Interviewer: How does a small helical protein grip a surface where greasy side chains lie among positively charged lysines? That is the problem at this site on 3-hydroxyacyl-ACP dehydratase from Myroides odoratus.

The target sequence is MNNSFYILDYIPHCYPYRFIDSISEISKSHVIGKCFLSSESFFYKGHFPQSPITPGYIITEIMAQIGVLALGIYLNKENIQKINAAFLTSTNVKFFNISYPNDTITVKSKLIYYKLNTIKCKIEAYNQHELLLCKGVLTGKIK

The starting minibinder is SLKLSDLKSNEDVDKVRRKLIELAKFNSKVTATVAEVLSAVEAGKPIGELKKIFESAFDILGDIKMKEDEEGARNIDKIANAMEVMFLFLEKNQ

Modelled complex:
């Protein structure tokens, strides 16, 4: 068991674009975390008004914040104050099932590499029933 | 494993270069990727250009790693570590 609580304090995202509630596991090679998608979330108002479903890009953003950024912060714990922002440089994902309002999204991420400030991860997202929603590869830069 | 403090001179860099070539032989795409990086280093390209070339190489190696078995993945990890250390040495001594 490692101490991962500091990571949440260093995530730069704020309401309404913060999509990480907790980290249950983290190591030098992986992270598992969760995000609850309240039915009051801003994107449900437009996607879609009479049939709200979670946008695929929101699932991808959750995967990025938990699977890439949180892991990157952990891997840079000796230099954590130098990390100001992160951004995706590549996404290659496939969606398997629809996510609905009030889903709890579990993200499981495995490190492929982290070299020269570039991080690449293989990531999967599940709902609260362990149904696969999305999987793929995200690459980002962490500064 | 190889660390930046292990490299003191260009002779040490040459040893890393030879080790990279040997490590890459298990896979022809890995060999080609390593060869491109080493050619750019030998050509004396500016460090900013080298950074982009190394970053592109890491991305390619990462894609190959996902398709490899455990032994191949470990070889790629060794290659990526050695490449990063080489780059950091070159950046420090530009």

Designer: It has to cover nonpolar surface while accommodating the charges. Every structure and outcome here is computed, and no affinity has been measured. The site is mostly strands, with the target's Leu116 in a loop. The binder has 94 residues, so any number above that belongs to the target.

The starting design uses its third and fourth helices. Its Phe58, Met66 and Phe87 supply nonpolar contacts, Glu55, Asp59, Asp63 and Glu84 pair with target lysines, and Lys65 hydrogen bonds to the target's backbone. Each mutant is compared with the incumbent, the best design so far.

Interviewer: What happens on changing the binder's glutamate 84 to aspartate?

Designer: The mutant is predicted to bind far more weakly. Glu84, in the fourth helix, lies against the target's Lys115, forms a salt bridge with it and hydrogen bonds to the backbone of Leu116. With aspartate, the binder cannot be placed reliably. The charge is retained but the side chain is a methylene shorter, which suggests that reach matters.

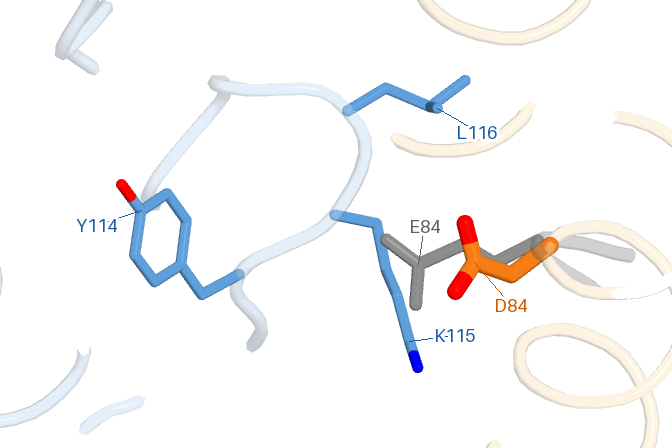
Glutamate 84 to aspartate beside Tyr114, Lys115 and Leu116, with the old side chain gray, the new one orange and target residues blue. Only one of the repeated predictions is pictured each time, with dashes for its possible hydrogen bonds; a bond that most other predictions lack is treated as absent in the text.

Interviewer: How about phenylalanine 87 to leucine?

Designer: Predicted affinity is lower. Phe87 sits about a turn further along the fourth helix and rests on the target's Leu116. Leucine keeps that contact, but its smaller side chain probably covers the loop residue less fully than a ring does.

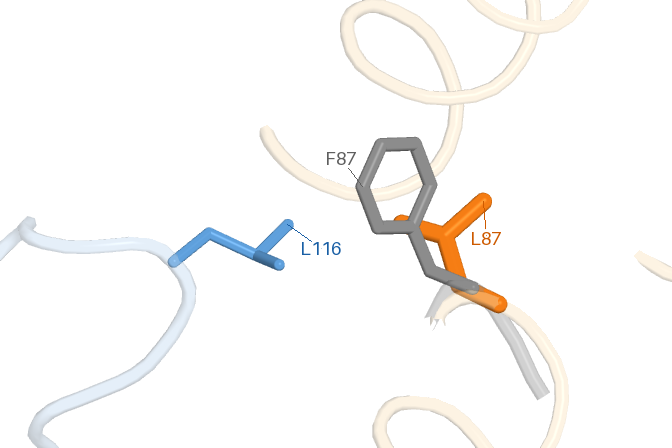
Phenylalanine 87 to leucine, shown with the target's Leu116.

Interviewer: What does glycine 62 to tryptophan do?

Designer: It gives a predicted loss. Gly62, in the third helix, only grazes the target's Ile112 and Tyr113. Tryptophan presses against both, and the binder's Asp59 gains a hydrogen bond to Tyr113. However, Asp63 loses its salt bridge to Lys120, Lys65 its hydrogen bond to the Ile112 backbone, and Met66 its contact with Ile112. The bulky ring seems to displace the helix, costing more than it adds.

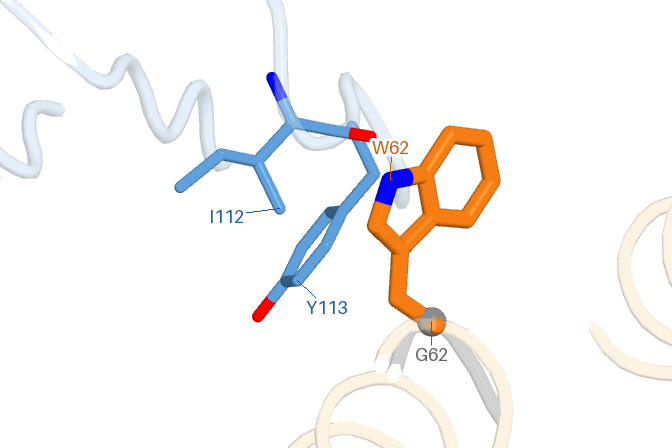
Glycine 62 to tryptophan near the target's Ile112 and Tyr113, with the old binder laid onto the new pose.

Interviewer: And phenylalanine 58 to aspartate?

Designer: That is predicted to be severely damaging. From the third helix, Phe58 nestles against the target's Tyr113, Lys115 and Leu116, whereas the mutant has no dependable binding arrangement. A nearby lysine might seem to invite an acid, but much of a lysine is hydrocarbon. Aspartate probably leaves this patch uncovered and is costly to strip of water.

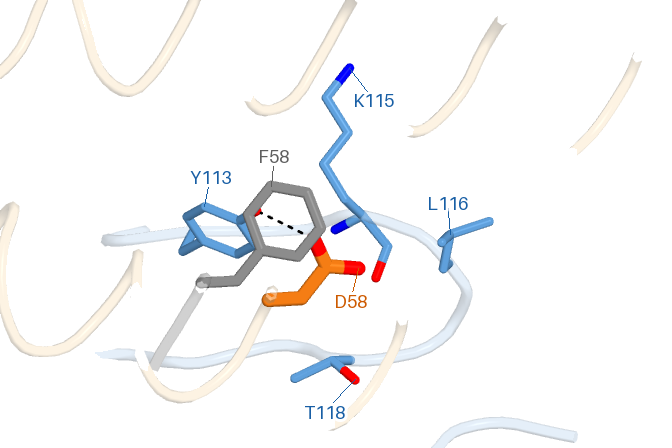
Phenylalanine 58 to aspartate, with the target's Tyr113, Lys115, Leu116 and Thr118.

Interviewer: How does glutamate 84 to tyrosine fare?

Designer: Predicted affinity falls sharply, and the binder's placement becomes uncertain. Tyrosine has length and can hydrogen bond, but it lacks the charge for a salt bridge with the target's Lys115, and its ring is bulky. Taken with the aspartate mutant, this suggests that the position needs charge and shape together.

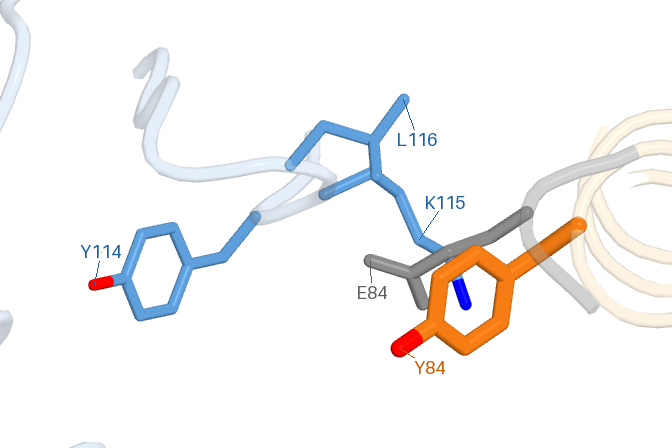
Glutamate 84 to tyrosine, next to the target's Tyr114, Lys115 and Leu116.

Interviewer: What comes of aspartate 59 to leucine?

Designer: A large predicted loss. Asp59, in the third helix, makes a salt bridge with the target's Lys120, and with leucine no convincing complex emerges. Leucine has a similar branching pattern but no charge, so the missing ion pair is a plausible cause. The binder's Asp63 pairs with the same lysine, yet apparently cannot compensate.

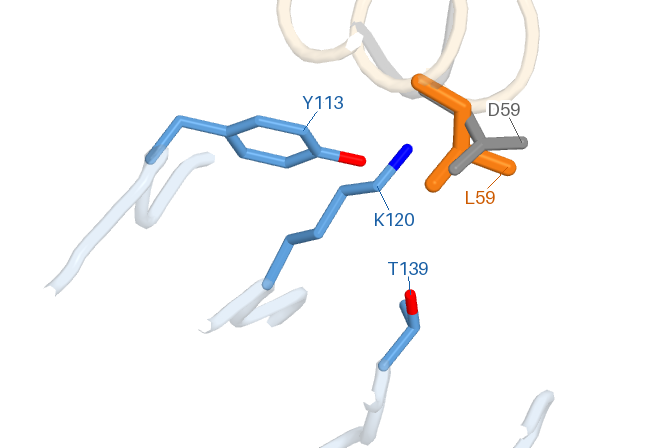
Aspartate 59 to leucine, with the target's Tyr113, Lys120 and Thr139.

Interviewer: What about phenylalanine 58 to isoleucine?

Designer: This mutant is predicted to bind more weakly. Isoleucine still meets the target's Tyr113, Lys115 and Leu116, so nonpolar character appears to preserve the arrangement. It is smaller than phenylalanine and branches close to the backbone, which may give a poorer fit.

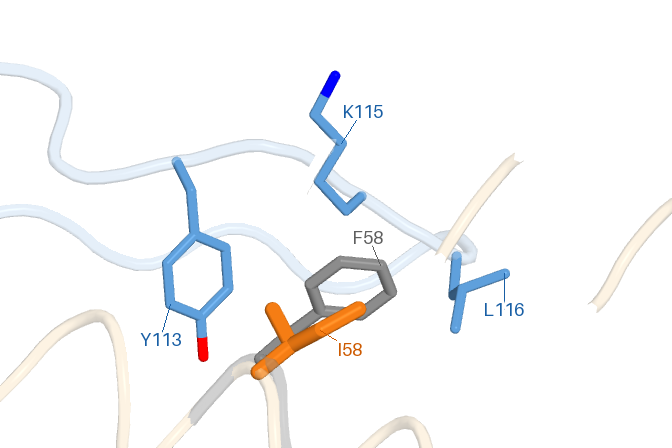
Isoleucine replacing phenylalanine 58, beside the target's Tyr113, Lys115 and Leu116.

Interviewer: And isoleucine 53 to threonine?

Designer: The mutant is predicted to bind more tightly and becomes the incumbent. Position 53 is in the third helix, and neither residue makes lasting contact with the target. A smaller, more polar side chain could alter how the binder's helices settle, but the contacts at this position do not explain the gain.

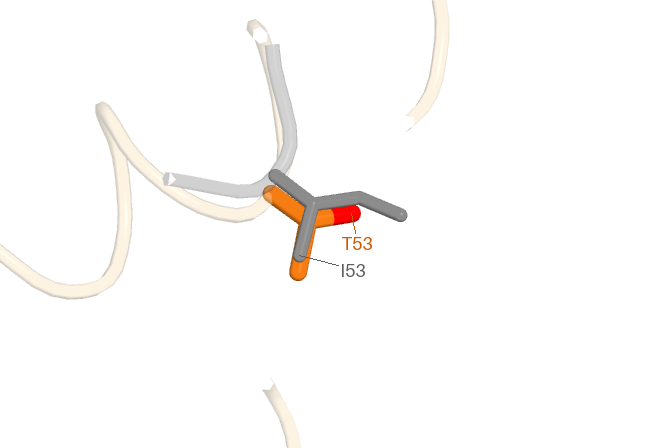
Isoleucine 53 to threonine, with no target residue close enough to draw.

Interviewer: With Thr53 in place, what does phenylalanine 87 to leucine do?

Designer: Predicted affinity is much lower. Leucine again touches the target's Leu116, and the binder's Asp59 picks up a backbone hydrogen bond with Tyr113, which does not rescue the mutant. The ring is favored in both backgrounds, though the contacts leave the larger penalty here unexplained.

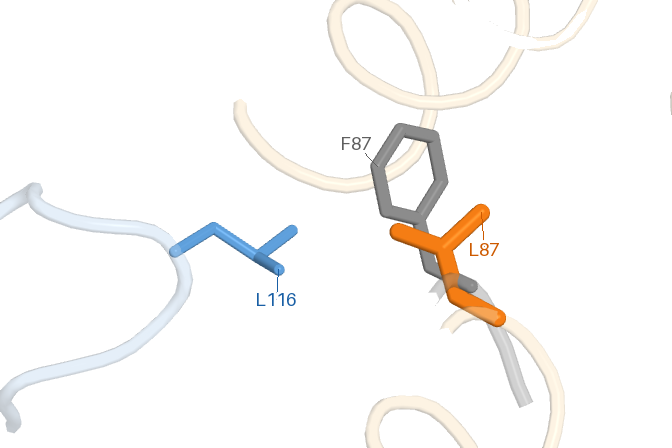
Phenylalanine 87 to leucine in the Thr53 design, shown with the target's Leu116.

Interviewer: How does lysine 29 to glutamate turn out?

Designer: It is predicted to be damaging. The position lies in the second helix, with no persistent target contact before or after, so the cause is unclear. Extra negative charge might be expected to suit a lysine-rich site, but this reversal does not help.

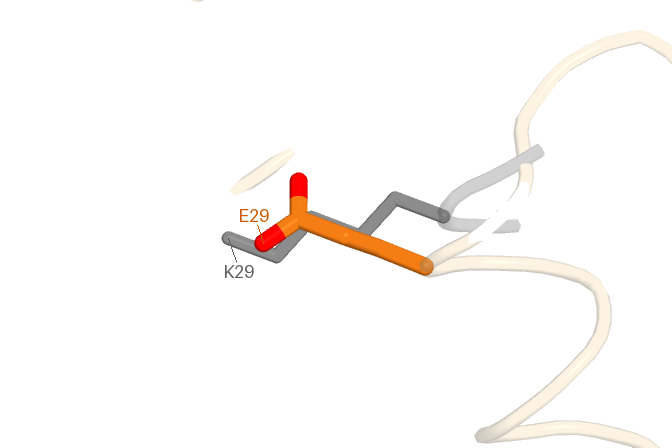
Lysine 29 to glutamate, with no target residue within drawing range.

Interviewer: What happens with phenylalanine 58 to leucine?

Designer: The edit is predicted to be tolerated, with essentially no change, so the incumbent keeps Phe58. Leucine contacts the same target residues, Tyr113, Lys115 and Leu116, and an aromatic ring seems dispensable here. Like phenylalanine, leucine branches further from the backbone than isoleucine does. That may explain its better showing, although the isoleucine mutant lacks Thr53, so the comparison is imperfect.

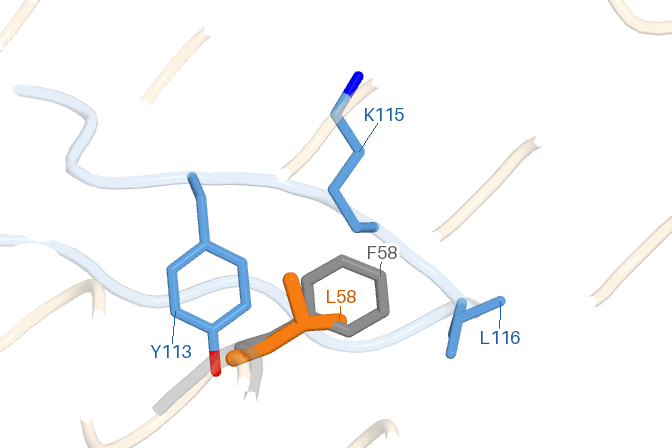
Phenylalanine 58 to leucine, among the target's Tyr113, Lys115 and Leu116.

Interviewer: And phenylalanine 58 to glutamine?

Designer: Binding is predicted to be far weaker, with no trustworthy placement on the target. Glutamine is uncharged and roughly leucine's size, but ends in a polar amide. Polarity alone therefore seems enough to spoil the packing against the target's Tyr113, Lys115 and Leu116.

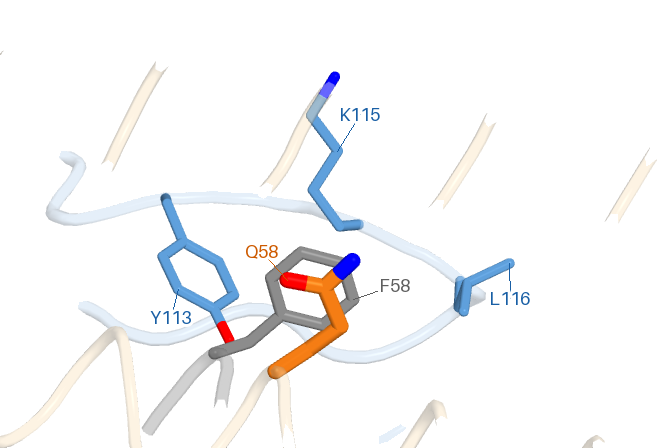
Glutamine replacing phenylalanine 58, with the target's Tyr113, Lys115 and Leu116.

Interviewer: What about phenylalanine 58 to lysine?

Designer: The predicted loss is large, and how the mutant would sit is unresolved. Lysine offers a hydrocarbon stem, but would bring a positive tip to a largely nonpolar patch beside the target's Lys115. Repulsion may contribute, though the aspartate and glutamine results point to polarity as the shared problem.

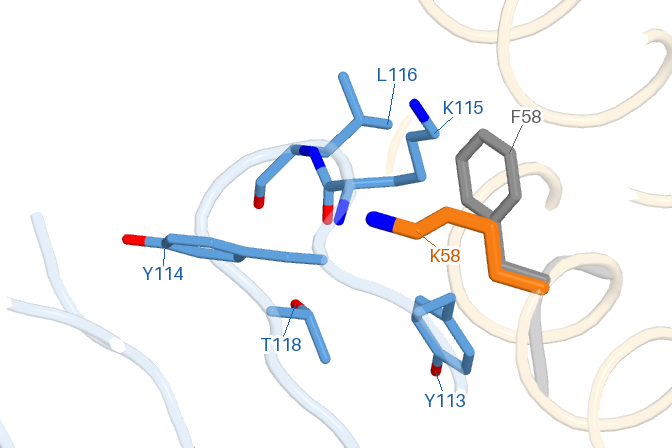
Phenylalanine 58 to lysine near the target's Tyr113, Lys115 and Leu116, with the mutant laid onto the earlier design's pose.

Interviewer: What does lysine 65 to serine do?

Designer: Predicted affinity is about the same, and the incumbent stands. Lys65, in the third helix, hydrogen bonds to the backbone of the target's Ile112, while serine makes no regular contact. Other contacts rearrange. The binder's Asp63 trades Lys120 for Lys122, Asp59 loses a backbone hydrogen bond with Lys120, and Met66 gains contact with Lys110. The target's Lys141 loses its salt bridge to Glu55 and comes near the binder's like-charged Lys51. These changes seem to balance out, suggesting some play along this helix.

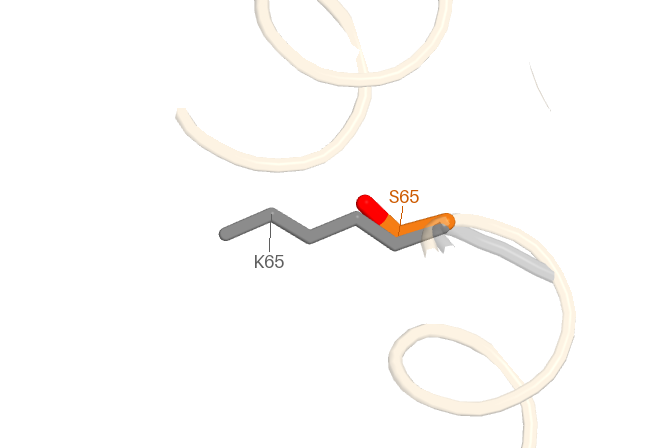
Lysine 65 to serine, with the old binder laid onto the new pose and no target residue near enough to draw.

Interviewer: How about phenylalanine 87 to glutamate?

Designer: It is predicted to be highly damaging. The ring that covers the target's Leu116 is gone, and the modelled complex becomes unreliable. A carboxylate is a poor partner for a leucine side chain, which fits a preference here for a large nonpolar surface.

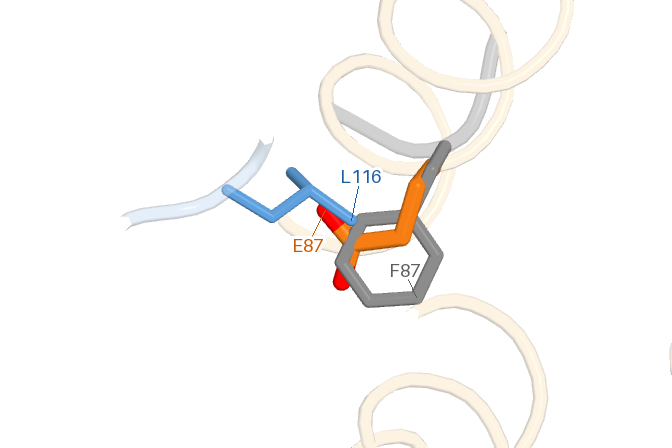
Phenylalanine 87 to glutamate, beside the target's Leu116.

Interviewer: What comes of asparagine 75 to leucine?

Designer: A predicted gain, so Leu75 joins Thr53 in the incumbent. Neither side chain at this fourth-helix position consistently touches the target. Leucine generally favors helices more than asparagine does and might steady the helix carrying Glu84 and Phe87, but that is an inference the contacts cannot confirm.

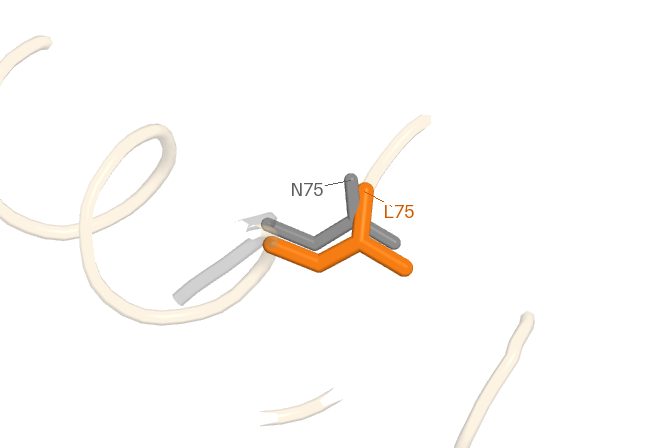
Asparagine 75 to leucine, with no target residue close enough to show.

Interviewer: And alanine 80 to methionine?

Designer: Predicted affinity is higher, and this mutant becomes the incumbent. Ala80, in the fourth helix, just brushes the target's Lys115. Methionine reaches further and lies against both Tyr113 and Lys115. Its flexible, nonpolar chain probably fills spare room on the patch that the binder's Phe58 also covers.

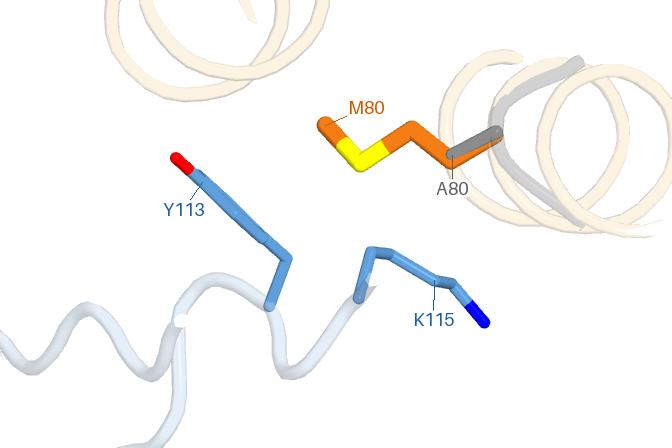
Alanine 80 to methionine, with the target's Tyr113 and Lys115.

Interviewer: Which design is best overall?

Designer: The one combining isoleucine 53 to threonine, asparagine 75 to leucine and alanine 80 to methionine. It is predicted to bind far more tightly than the starting design, with a confidently modelled interface.

Its sequence is SLKLSDLKSNEDVDKVRRKLIELAKFNSKVTATVAEVLSAVEAGKPIGELKKTFESAFDILGDIKMKEDEEGARLIDKIMNAMEVMFLFLEKNQ

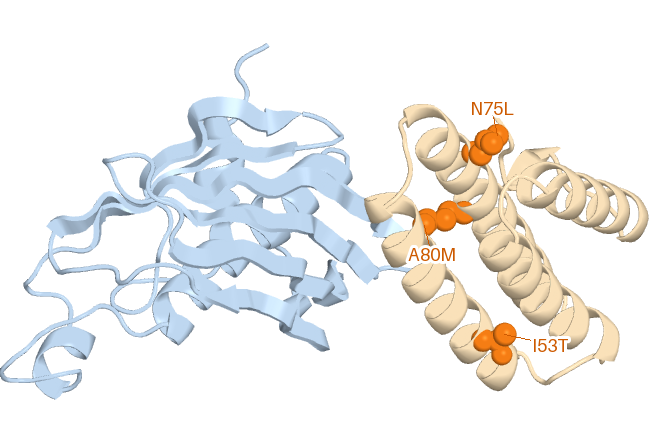
The final complex, with the target pale blue, the binder pale orange and the side chains that differ from the start as orange spheres.

Interviewer: So what does this target want from a binder?

Designer: The predictions favor nonpolar cover over the target's Tyr113, Lys115 and Leu116. On the binder, that means phenylalanine or leucine at 58, methionine at 80 and phenylalanine at 87. They also favor well-placed acids, with Glu84 reaching Lys115 and the Leu116 backbone, and Asp59 pairing with Lys120.

The binder's Glu55 and Asp63 add salt bridges and Met66 covers Ile112 and Val137, though none is edited directly. The hydrogen bond from Lys65 appears expendable. Away from the interface, Thr53, Leu75 and Lys29 are favored for less certain reasons.

The predictions argue against polar or charged side chains at 58, isoleucine there, a smaller or acidic residue at 87, shortening Glu84, removing the charge at 59 or 84, and crowding position 62 with tryptophan.